Engineer: A phenylalanine in a loop, just after a pair of glycines, is the landmark of this site on a DUF2787 domain-containing protein from Vibrionaceae. Our binder is a nanobody, numbered sequentially rather than by an antibody scheme.

The target sequence is: MDKPTTKNSLNFKSNQFPISEKLYLSIENAVNQTTPKELPNALTINFRDTTYSAENGGFHPVEIMICRDSDNLWEISYITDFAYSGGPYPELGIELDFNFKHNTFQQMSLATTLLNTRDVIEFYQIWENNFLSYIAIGAFDQVKVSM

The starting nanobody is: EVQLVESGGGVVQPGGSLRLSCAASGFTSDNDVMYWYRQAAGIERELIASIGRGDRTHYVDSVKGRFTISRDNSENTMYLQMNSLRAEDTGLYYCAKLPASLIGRPGLNVLDLLVWGQGTLVTVSS

Analyst: The structures and changes in binding we discuss are all predicted, not measured. Each round is compared with the baseline, the best design so far.

Engineer: What does Pro106Asn, in the binder's CDR3, do?

Analyst: The predicted effect is negative, so proline stays. Neither version has a reliable bound pose, so contacts cannot explain it. Proline restricts the backbone and may help shape the loop.

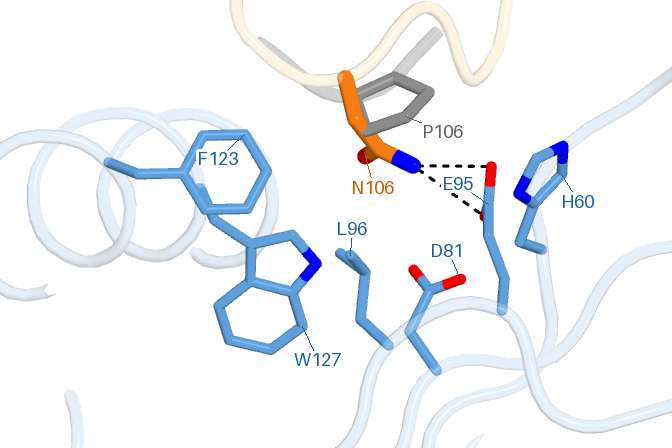
Pro106Asn, with the old side chain gray, the new one orange, and target His60, Asp81, Glu95, Leu96, Phe123 and Trp127 blue. These views use one predicted model apiece and draw its polar contacts as dashes; a bond that most other predictions lack is treated as absent in the text.

Engineer: And Leu111Glu, further along CDR3?

Analyst: It ranks far higher and becomes the baseline. The nanobody now has a well-defined pose, with its Glu111 hydrogen bonding to Asn129 on a target helix. This polar patch plausibly suits a carboxylate, which accepts hydrogen bonds as leucine's side chain cannot.

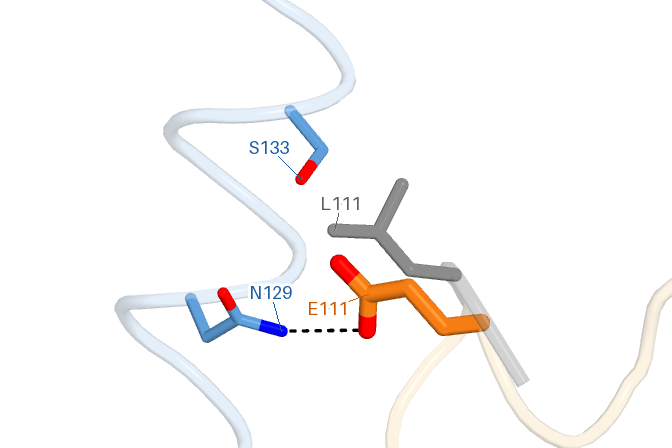
Leu111Glu with target Asn129 and Ser133.

Engineer: How does Arg53Thr fare in CDR2?

Analyst: It is predicted to be neutral, and arginine is kept. Binder Arg53 forms a salt bridge with target Asp49, hydrogen bonds to target Thr51 and the backbone of Thr51, Asn56 and Gly57, and lies against target Gly58 and Phe59, your landmark. Threonine only hydrogen bonds to Asp49 and touches Phe59, which may be the part that matters.

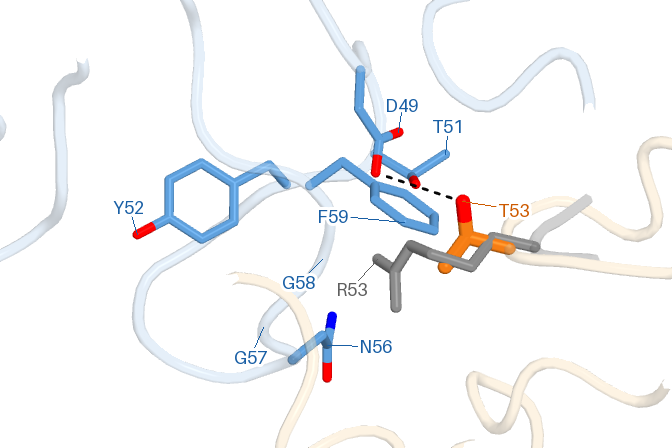
Arg53Thr with target Asp49, Thr51 and Asn56 through Phe59.

Engineer: What about Arg56His, in the same loop?

Analyst: It comes out far behind in the prediction. Binder Arg56 makes salt bridges with target Asp49 and Asp141, whereas histidine merely grazes target Gly138. Binder Arg53 also slips off target Gly58. Histidine, shorter and mostly uncharged, probably cannot span these acids.

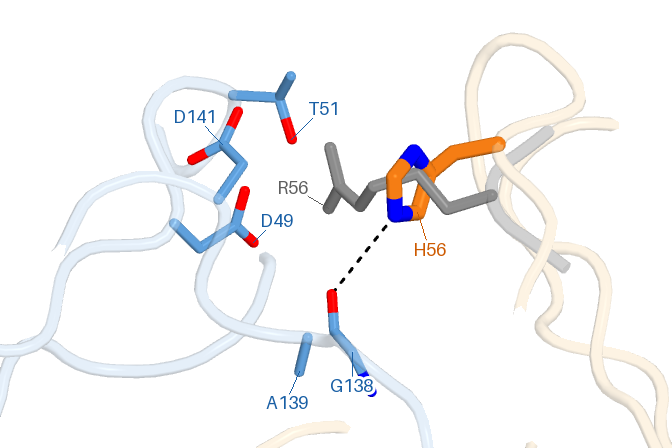
Arg56His with target Asp49, Gly138 and Asp141.

Engineer: Back in CDR3, what happens with Leu108Gly?

Analyst: It is predicted to be strongly deleterious. The backbone of binder Leu108 hydrogen bonds to target Asn130, and with glycine no dependable pose emerges. Glycine has the same backbone groups, so the likely trouble is a loop too flexible to present them.

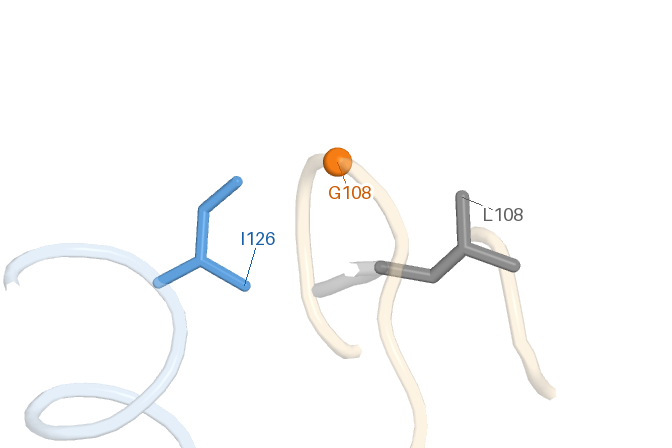
Leu108Gly laid onto the earlier design's pose, with target Ile126.

Engineer: And Gly107Ile next door?

Analyst: That ranks far lower. Glycine only brushes target Phe123 and Ile126, and isoleucine just skims Ile126. Meanwhile binder Gly104 loses its backbone hydrogen bond to target Tyr134, and binder Asn109 leaves target Ile126. A branched side chain here may distort the loop.

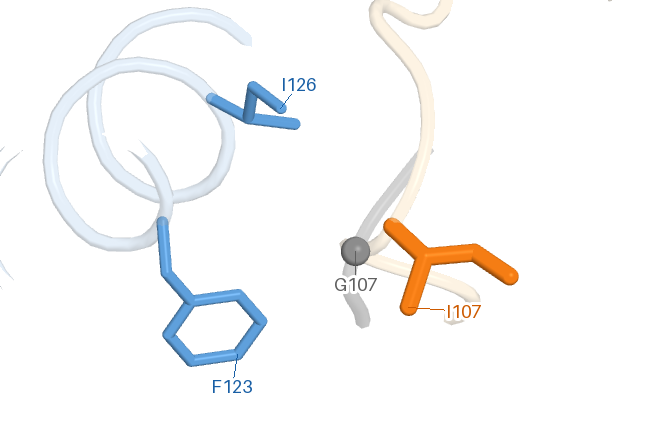
Gly107Ile with target Phe123 and Ile126.

Engineer: What does Gly104Asn do in that loop?

Analyst: The predicted effect is positive, and it joins the baseline. Asparagine keeps the backbone bond to target Tyr134, settles against target Phe59 and His60, and hydrogen bonds to the His60 backbone. Binder Glu111 gains a bond to target Ser133, though binder Ile103 loses touch with target Gly58. A compact polar side chain seems to suit this loop edge.

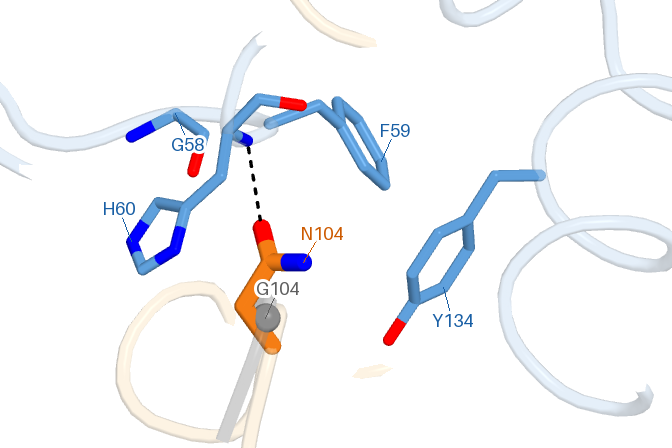
Gly104Asn with target Gly58, Phe59, His60 and Tyr134.

Engineer: How about Val33Phe, in CDR1?

Analyst: It ranks lower. Either residue rests against target Phe59 and Ile137, but the ring rearranges its neighbours. Binder Leu47 reaches target Ile137, and binder Ser50 trades packing there for a hydrogen bond to its backbone. Binder Arg53 shifts from target Gly58 to Asn56 and loses its salt bridge. The space probably fits valine better.

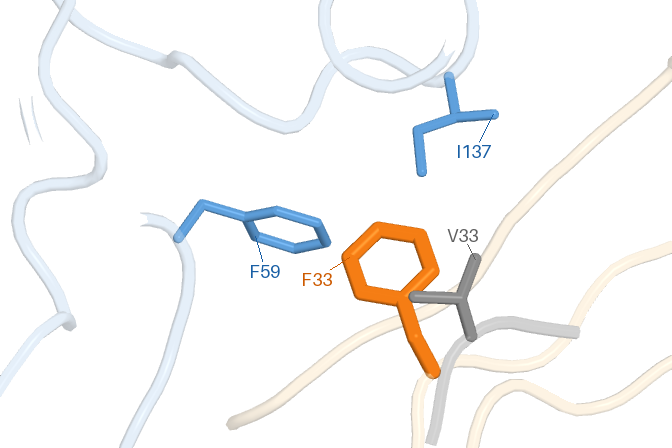
Val33Phe with target Phe59 and Ile137.

Engineer: What comes of Ile103Arg in CDR3?

Analyst: The predicted effect is strongly negative. Arginine keeps isoleucine's contact with target Phe59 and adds target Gly58, while binder His58 reaches target Gly138. However, binder Arg53 loses its salt bridge to target Asp49 and its hydrogen bonds to target Thr51. A long cation may crowd and repel Arg53.

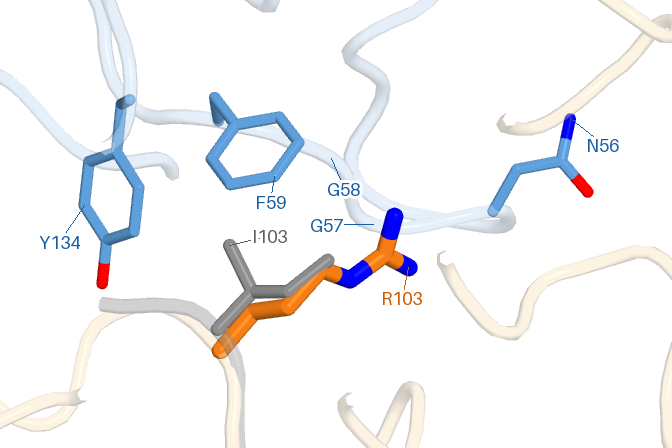
Ile103Arg with target Asn56 through Phe59, and Tyr134.

Engineer: And Val110Tyr, also in CDR3?

Analyst: It comes out behind in the prediction. The backbone bond and packing with target Asn130 survive, but the side chain moves from target Tyr134 to Ser133, and binder Glu111 loses its bond to that serine. The larger ring may get in the glutamate's way.

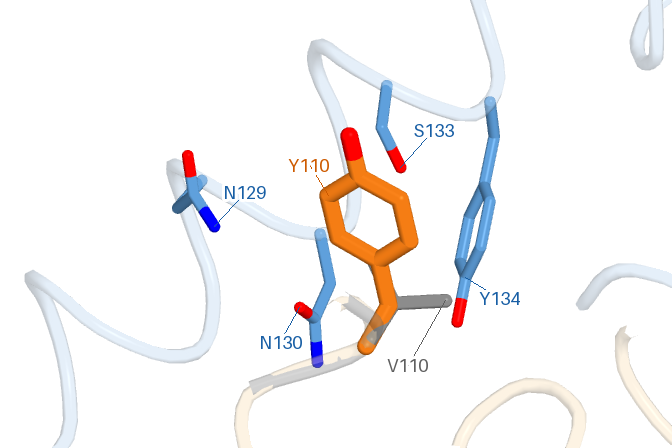
Val110Tyr with target Asn129, Asn130, Ser133 and Tyr134.

Engineer: What about His58Asn, in the binder's CDR2?

Analyst: It ranks about level, so histidine stays. Asparagine gives up the hydrogen bond to the backbone of target Ala136 but still leans on target Ile137, suggesting that this bond contributes little.

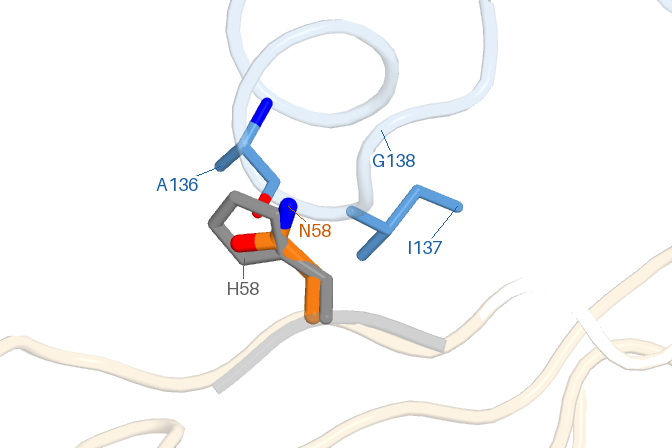
His58Asn with target Ala136, Ile137 and Gly138.

Engineer: Returning to CDR3, how does Asn104Ser compare?

Analyst: This mutation is predicted to be neutral, and the baseline keeps asparagine. Serine loses target Phe59 but still touches target His60, bonds to its backbone and retains the backbone bond to target Tyr134. Binder Ile103 regains target Gly58. Engaging His60 may be what both residues offer over glycine.

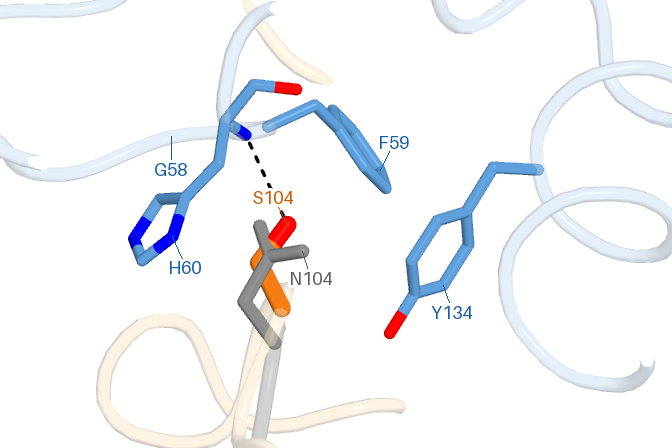
Asn104Ser with target Gly58, Phe59, His60 and Tyr134.

Engineer: And Ile103Trp beside it?

Analyst: It is predicted to be deleterious. Tryptophan covers target Gly58 as well as Phe59, and binder Ser50, His58 and Arg105 pick up contacts. Yet binder Arg53 loses its salt bridge and its packing on those same target residues. Both large replacements at 103 thus appear to displace Arg53. Since Arg53Thr is tolerated, the missing salt bridge is unlikely to be the whole explanation.

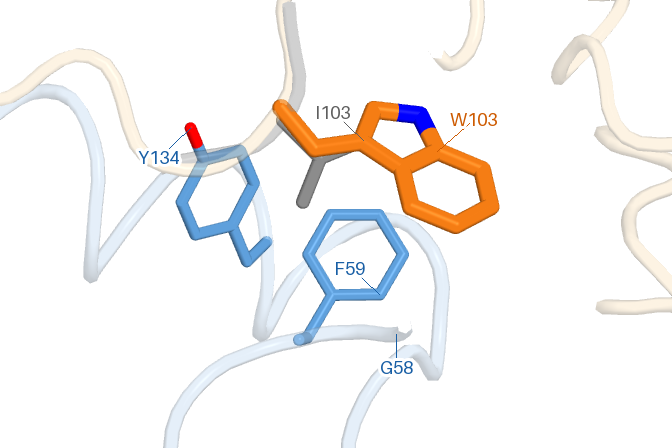
Ile103Trp with target Gly58, Phe59 and Tyr134.

Engineer: What does Leu108Ile do in CDR3?

Analyst: It comes out ahead in the prediction and is carried forward. Both residues make the same backbone hydrogen bond to target Asn130, so the contacts do not explain the gain. Branching nearer the backbone might steady the loop, which would also fit the glycine result here.

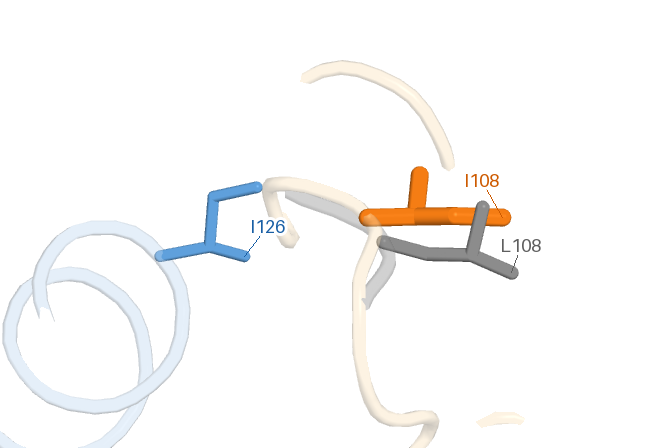
Leu108Ile with target Ile126.

Engineer: How does Glu111Thr fare in that loop?

Analyst: The predicted effect is negative. Glutamate hydrogen bonds to target Asn129 and Ser133, while threonine makes no lasting contact, and binder Asn104 loses a bond to target His60. Taken with leucine, this suggests that the position needs both polarity and reach.

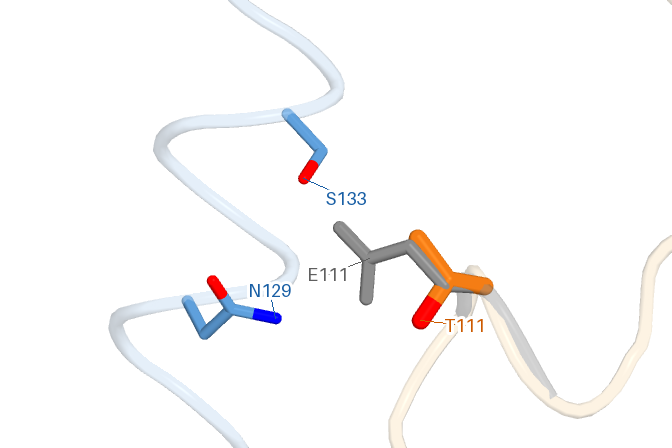
Glu111Thr with target Asn129 and Ser133.

Engineer: What about Arg56Tyr, in CDR2?

Analyst: It ranks lower. Tyrosine rests on target Gly138 and forfeits the salt bridges to target Asp49 and Asp141. Binder Ser50 and His58 gain contacts, but binder Val33 leaves target Ile137, and binder Arg53 leaves target Gly58 and Phe59. As with histidine, a ring seems a poor substitute for positive charge.

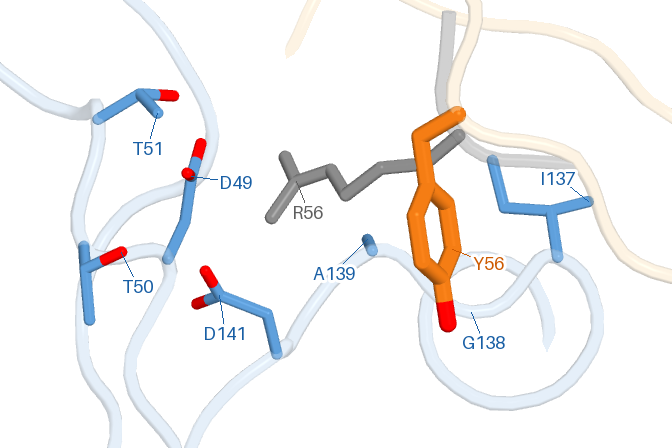
Arg56Tyr with target Asp49, Ile137, Gly138 and Asp141.

Engineer: And Tyr35Ile, in CDR1?

Analyst: The prediction is essentially unchanged, and tyrosine is retained. Both side chains sit against target Ile137, so a hydrophobic surface may be enough. New contacts from binder Ser50, His58 and Val110 bring no net advantage.

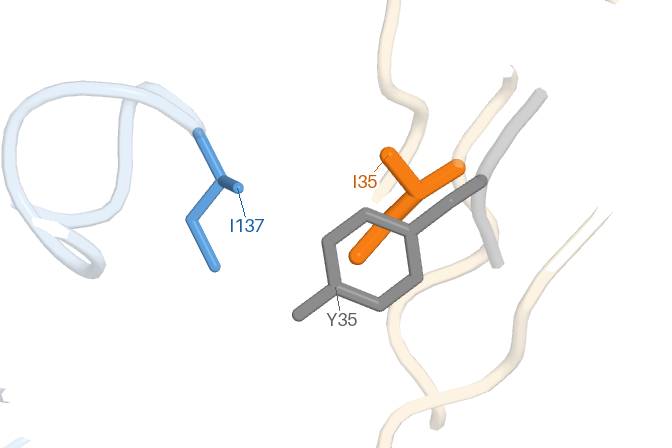
Tyr35Ile with target Ile137.

Engineer: What happens with Gly107Met in CDR3?

Analyst: It comes out behind in the prediction. Methionine presses against target Phe123, which glycine hardly reaches, and the backbone of binder Arg105 gains a hydrogen bond to target Asn130. These gains do not explain the result. With isoleucine also behind, the loop may need a backbone shape that glycine adopts most easily.

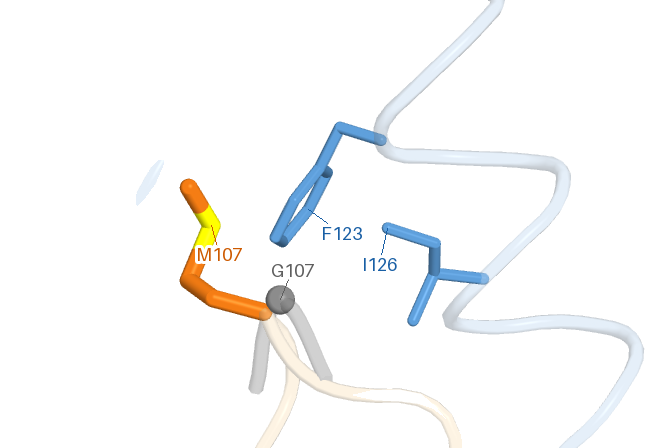
Gly107Met with target Phe123 and Ile126.

Engineer: Which design ranks highest overall?

Analyst: The one carrying Gly104Asn/Leu108Ile/Leu111Glu. It ranks far higher than the start and has a confidently predicted interface.

Its sequence is: EVQLVESGGGVVQPGGSLRLSCAASGFTSDNDVMYWYRQAAGIERELIASIGRGDRTHYVDSVKGRFTISRDNSENTMYLQMNSLRAEDTGLYYCAKLPASLINRPGINVEDLLVWGQGTLVTVSS

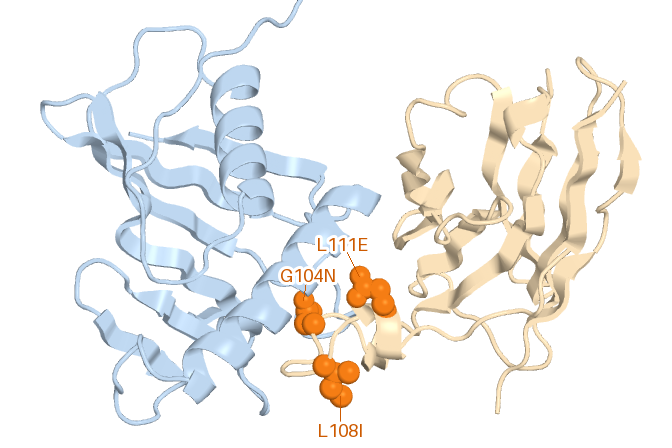
The final complex, with the target pale blue, the binder pale orange and the Gly104Asn/Leu108Ile/Leu111Glu side chains as orange spheres.

Engineer: So what does this target want from a binder?

Analyst: The predictions favor a long hydrogen bond acceptor, glutamate, at binder 111, facing target Asn129 and Ser133, and arginine at binder 56, spanning target Asp49 and Asp141. Around target Phe59 they favor modest hydrophobic residues, binder Val33 and Ile103, with asparagine or serine at binder 104 to engage target His60. Along the target's helical face they favor binder Pro106, Gly107, Ile108 and Val110, the latter two offering their backbones to target Asn130.

Binder 35 and 58 tolerate the replacements that keep contact with target Ile137, and binder 53 tolerates a threonine that still reaches target Asp49 and Phe59. The predictions argue against extra bulk at binder 33, 103, 107 or 110, asparagine at 106, glycine at 108, loss of charge at 56, and a short or nonpolar side chain at 111.